Interviewer: What surface of the target does the binder cover?

Designer: A largely hydrophobic patch of strands, with neighbouring loops and a helix, on an AP-3 complex subunit sigma-like protein from Cucurbita, possibly a single domain of it. Every structure and outcome here is predicted rather than measured.

Interviewer: The target is: MIRAVIVMNTQGKPRFAKFYDFQPIEKQLELIRSVYGVLCSRAENVSNFVEAESIFGPDSRLVYKHFATLYFVFVFNSSENELAMLDLIQG

The starting minibinder is: SKDIVKKLIKKIEKTLKAINKVLERIQKNLKKKKGDREELRKDLKLFIKLVMKLIELKEKFFEIIFLNQ

Predicted complex (target, then binder):
Amino acid sequence: MIRAVIVMNTQGKPRFAKFYDFQPIEKQLELIRSVYGVLCSRAENVSNFVEAESIFGPDSRLVYKHFATLYFVFVFNSSENELAMLDLIQG
Amino acid sequence: SKDIVKKLIKKIEKTLKAINKVLERIQKNLKKKKGDREELRKDLKLFIKLVMKLIELKEKFFEIIFLNQ
Repeated sequence: MIRAVIVMNTQGKPRFAKFYDFQPIEKQLELIRSVYGVLCSRAENVSNFVEAESIFGPDSRLVYKHFATLYFVFVFNSSENELAMLDLIQG
Repeated sequence: SKDIVKKLIKKIEKTLKAINKVLERIQKNLKKKKGDREELRKDLKLFIKLVMKLIELKEKFFEIIFLNQ
């Protein structure tokens, strides 16, 4: 299941966000900053799949795609969803 | 000027509704035991396109607002 969708620029500013679990705005901003911290340090040749337990709790993973000047981030909690999200990254 | 702003607001609202609809379709597809991967691929591409459109519309809205000072 998708738990959150985050779109941010290369400086970490959110351009779109949707959280499916209730999160107050302060927590949403904290989560976005944490996601940016992980993404901005990754090299281009590493997997776009990231274990997200430290940010989003148990069984959480995220996948992202850098397209144009934006990071498109999907946070989810099912390994079956990974195959579907890999199509976004490879396509 | 007032009509241009109203048209932009309507376009932004329409785009947001389309984004939410696409995300609902993606969520339903992922809940299925055997989802449709080609439809998911199409919807993910559409989501990206719609968000980029939303960003463009919001930037145009801000330009008009600050130019009408």

What does L23I/L30A/I48R do?

Designer: It is predicted to weaken binding greatly. In the binder's first helix, I23 gains contacts, but A30 loses the target's I2. In its second, R48 hydrogen-bonds to the target's backbone yet brings charge beside F67 and F72, probably a poor trade.

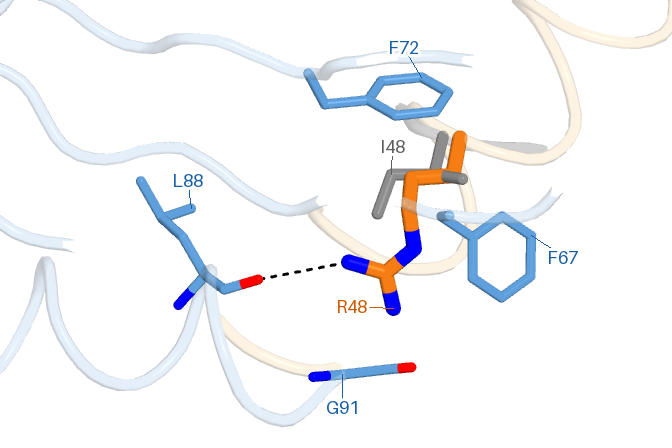
I48R, old side chain gray and new orange, with the target's F67, F72, L88 and G91 in blue. Throughout, dashed lines are the polar contacts of just the one model drawn; the description keeps to bonds found in a majority of the models.

Interviewer: And L30R/R37W/M52S?

Designer: The calculation strongly disfavors it. R30 gains a salt bridge to the target's E82, but W37, in the second helix, forfeits the one to D87, and little S52 loses methionine's contact with F67.

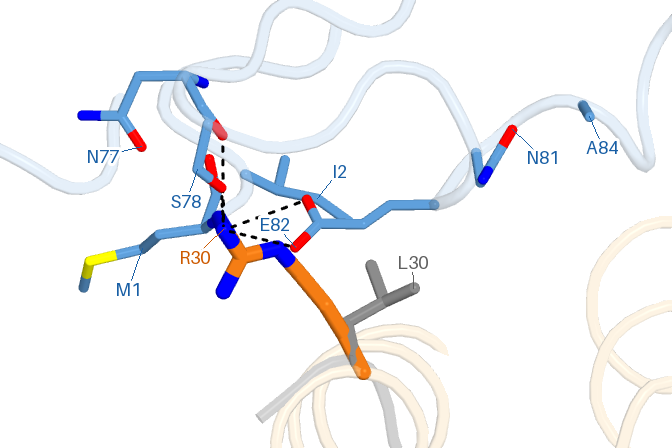
L30R near the target's M1, I2 and E82.

Interviewer: What about I19N/Q27E/I55F?

Designer: This mutant is predicted to be very damaging. It has no reliable modelled placement, so the new contacts are unknown. Originally, I19 touches the target's F16, Q27 hydrogen-bonds to the I2 backbone, and I55 meets R15 and L70.

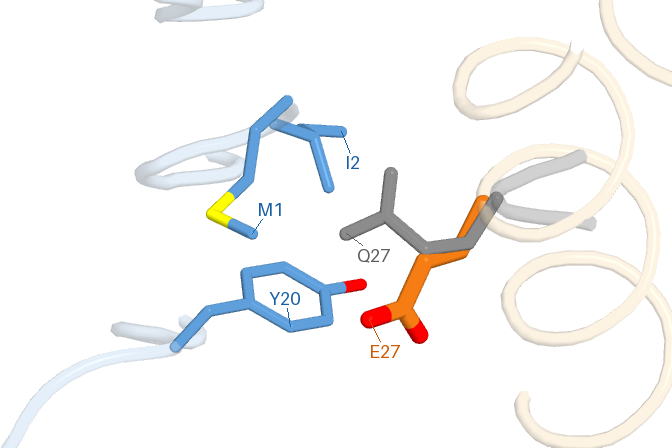
Q27E with the target's M1, I2 and Y20.

Interviewer: How does K31E/F47H/I55V fare?

Designer: It is predicted to impair binding severely. The binder's F47 lies against the target's V5, F16, F72 and F74; smaller, more polar histidine keeps only F74, plausibly underfilling that cluster. E31 also eases off the target's M1, and V55 leaves L70.

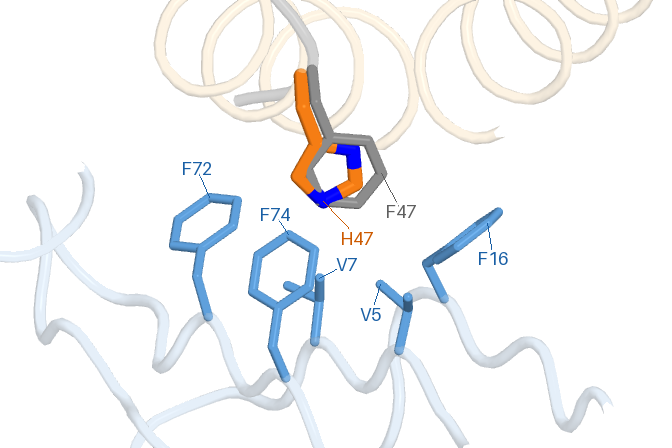
F47H among the target's V5, F16, F72 and F74.

Interviewer: What happens with R37Q/R41Q/L54I?

Designer: It is predicted to be harmful, though less so. Both glutamines hydrogen-bond to the target's D87, but the salt bridge is gone, suggesting that positive charge matters here. I54 loses leucine's faint contact with the target's F16.

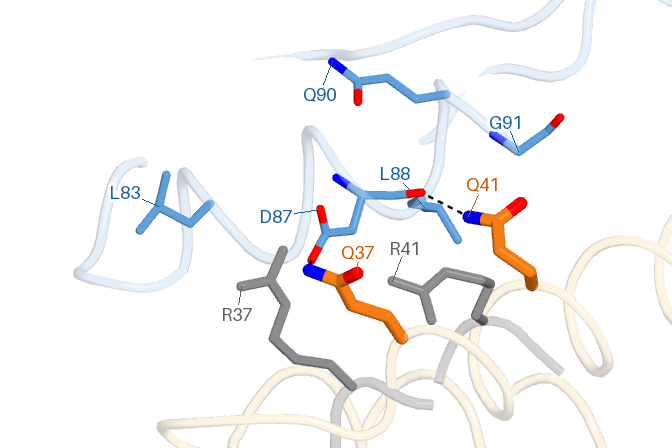
R37Q and R41Q around the target's D87.

Interviewer: And N20Q/F47P/E59Q?

Designer: It is heavily disfavored by the calculation, with no dependable arrangement to inspect. Proline probably distorts the second helix while removing its aromatic ring. N20's hydrogen bond to the target's K18 is also at stake, and neutral Q59 cannot reproduce the salt bridge to R15.

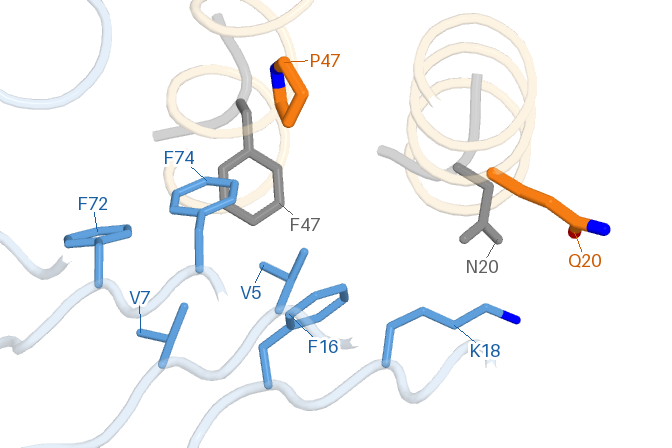
F47P and N20Q with the target's F16, K18, F72 and F74.

Interviewer: What comes of L30M/I48N/I55L?

Designer: Binding is predicted to weaken sharply. M30 and L55 retain the old partners, but polar N48 keeps F72 while losing the target's F67 and L88. That may be the cost, alongside the binder's E59 losing its salt bridge.

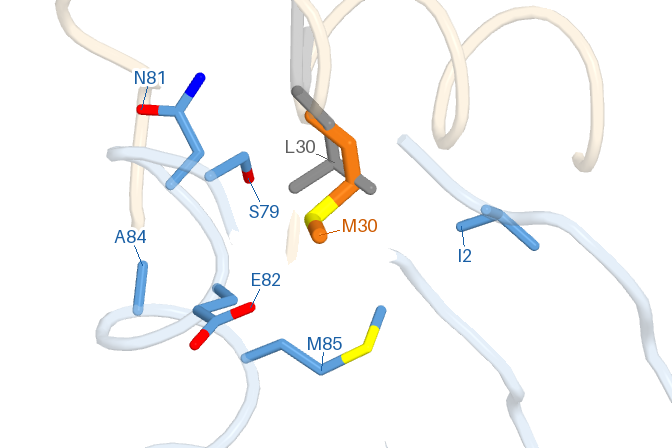
L30M beside the target's I2, N81 and M85.

Interviewer: How about R37V/L44Q/I55V?

Designer: It is predicted to be highly damaging. V37 touches the target's D87 without pairing with its charge. Q44 gives up leucine's contacts with F74 and M85, putting an amide near L88, and V55 leaves L70. Any of these could contribute.

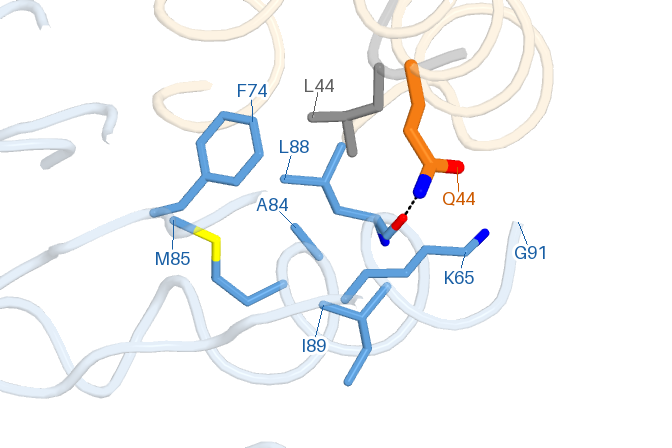
L44Q near the target's F74, M85, L88 and G91.

Interviewer: And I19M/L23A/K31Q in the first helix?

Designer: They are predicted to impair binding greatly. M19 stays on the target's F16, but A23 touches Y20 instead, and Q31 only brushes M1 and N81. The binder's F47 also leaves F16 and N20 loses its hydrogen bond, suggesting a shifted interface.

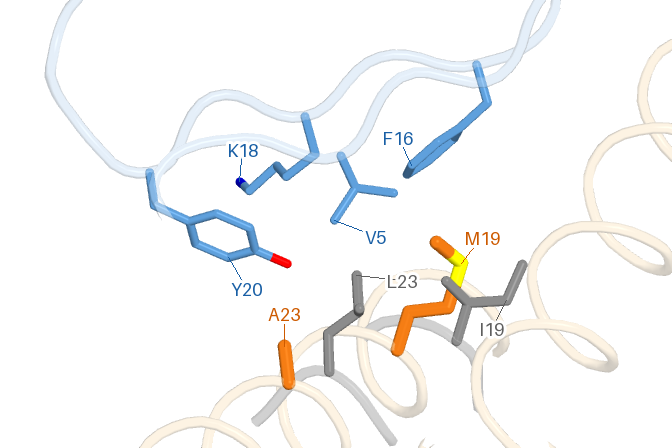
L23A and I19M near the target's F16 and Y20.

Interviewer: What does I19L/Q27F/L30N do?

Designer: The calculation disfavors it by a wide margin. F27 touches the target's I2 and Y20, but its ring cannot make glutamine's hydrogen bond. N30 loses I2, and L19 only grazes F16, so the first helix seems less well anchored.

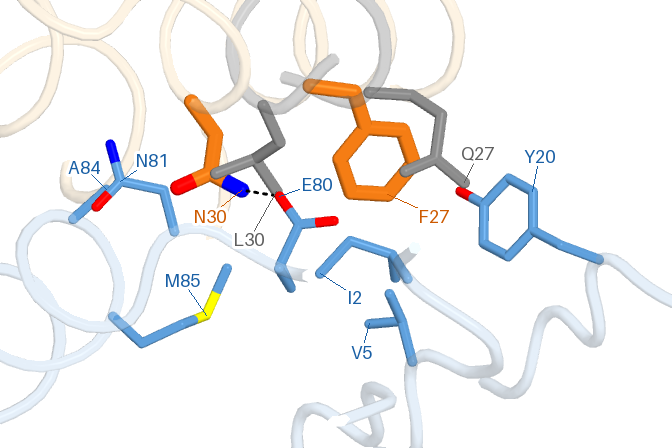
L30N and Q27F with the target's I2, Y20 and N81.

Interviewer: And L44V/F47S/I55V?

Designer: It is predicted to be very harmful. V55 keeps its partners, but V44 and S47 scarcely reach the target's F74. Shrinking both probably leaves the hydrophobic centre poorly covered.

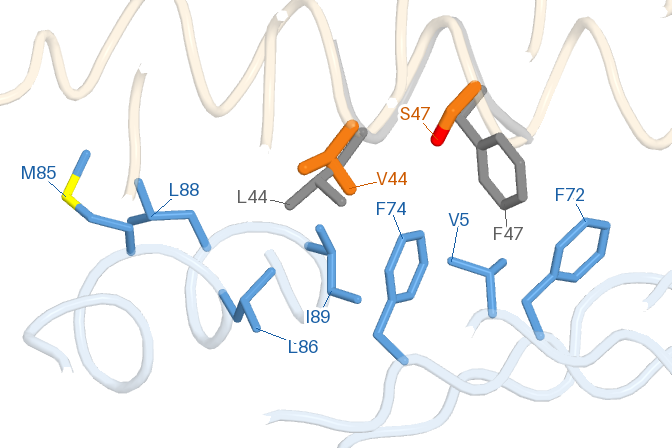
L44V and F47S facing the target's F72, F74 and I89.

Interviewer: What about I48M/V51A/E59D?

Designer: This mutant is predicted to strengthen binding and becomes the current lead. Flexible, nonpolar M48 keeps the target's F72, exchanging F67 and L88 for K65. A51 sits more lightly on V7 and F72, and shorter D59 preserves the R15 salt bridge. The helix may settle better, but the contacts don't clearly explain the gain.

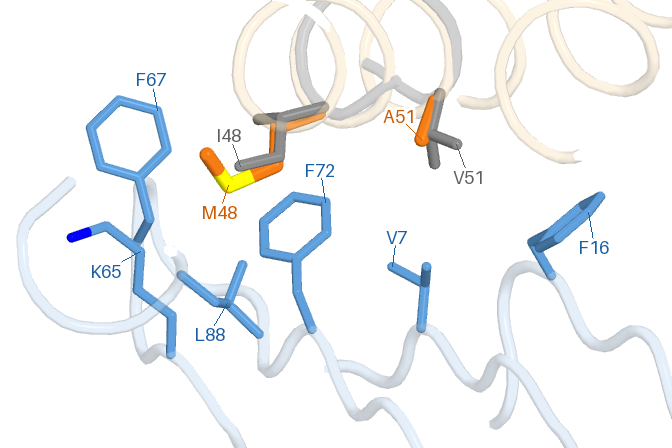
I48M and V51A near the target's V7, K65 and F72.

Interviewer: On that background, how does I26L/L40I/D59A fare?

Designer: It is predicted to weaken binding, so the current lead stays. L26 makes only faint contacts, branched I40 loses the target's A84, and A59 cannot pair with R15. Either loss could matter.

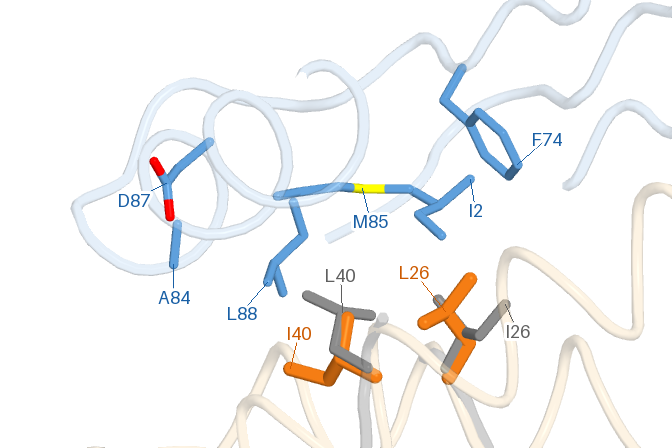
L40I and I26L near the target's I2, F74 and A84.

Interviewer: And L44G/I55V/K58Q?

Designer: It is predicted to be advantageous and becomes the current lead. K58 had no lasting partner, whereas Q58 hydrogen-bonds to the target's R15, including its backbone. V55 keeps R15 and L70 and adds a backbone hydrogen bond. G44 loses F74 and only skims L88, which the binder's I26 now reaches. The new bonds may outweigh that loss, though no change is tested alone.

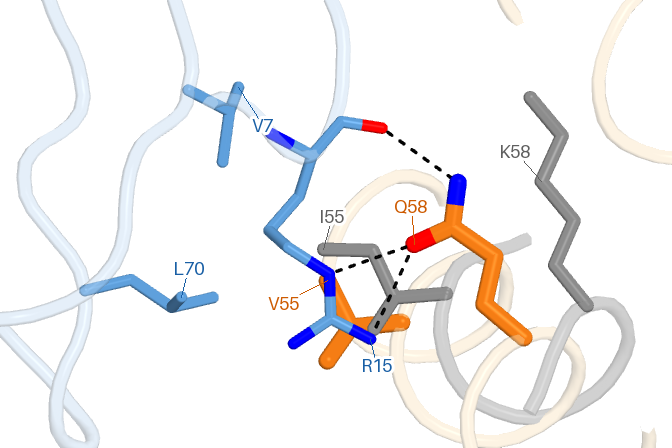
I55V and K58Q with the target's V7, R15 and L70.

Interviewer: What does K21R/E39Q/K45R add?

Designer: It is predicted to be harmless, with no clear gain, and isn't kept. Binder positions 21 and 39 still have no settled partner, while R45 newly touches the target's terminal G91.

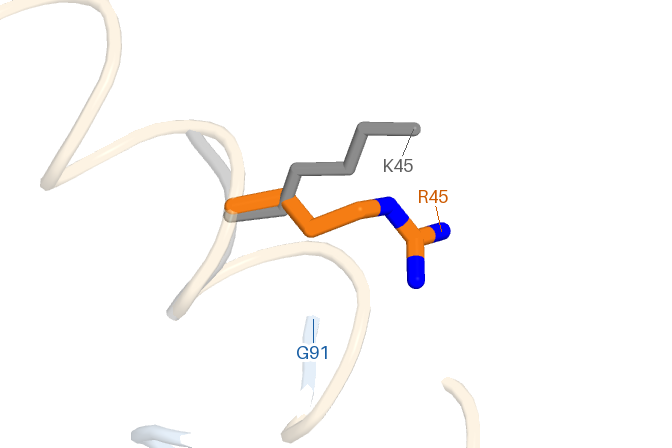
K45R beside the target's G91.

Interviewer: And I4E/N20M/K45R?

Designer: It is predicted to be tolerated, about level with the current lead, which stays. E4 remains off the interface and R45 again meets the target's G91. M20 trades the K18 hydrogen bond for packing against F16 and K18, so that bond seems replaceable.

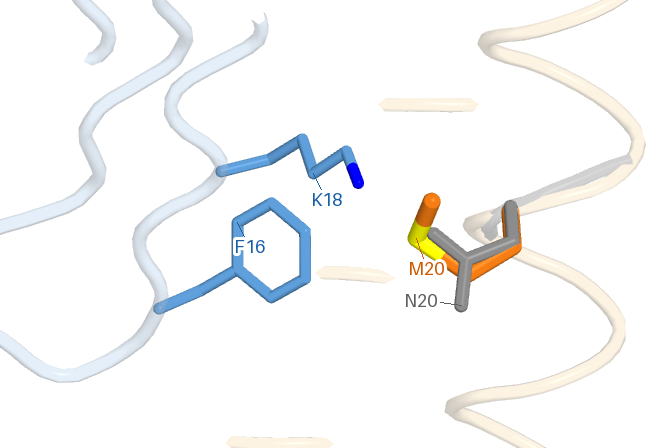
N20M with the target's F16 and K18.

Interviewer: Which design is best overall?

Designer: The one carrying L44G/I48M/V51A/I55V/K58Q/E59D, with a confidently modelled interface and better predicted binding than the start.

Its sequence is: SKDIVKKLIKKIEKTLKAINKVLERIQKNLKKKKGDREELRKDGKLFMKLAMKLVELQDKFFEIIFLNQ

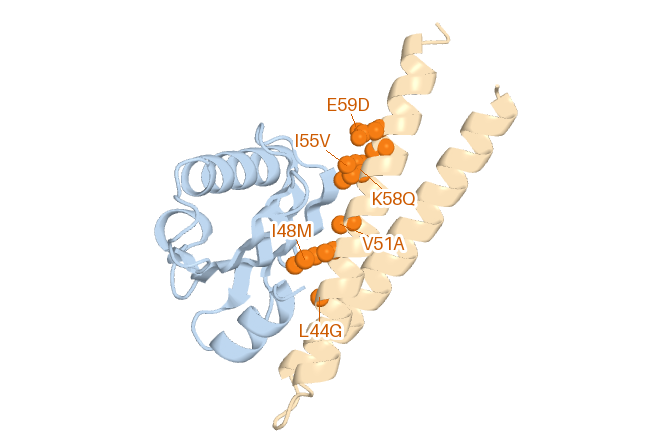
The final complex, target pale blue and binder pale orange, with side chains that differ from the start as orange spheres.

Interviewer: So what does this target want?

Designer: The predictions favor nonpolar cover for its strands: binder F47 against V5, V7 and F74, M48 against F72, M52 against F67, and I19 and L23 against F16. Binder L30 and L40 cover the flanking loops and helix. More bulk isn't always needed, since the best design has G44 and A51.

Around that core, they favor binder R37 and R41 at the target's D87, Q27 at the I2 backbone, and Q58 with an acidic residue 59 at R15. They argue against polar residues at 47 or 48, proline within the helix, and losing those salt bridges. Every mutant replacing L30 or R37 is disfavored too. Because the changes come in groups, each preference remains an inference.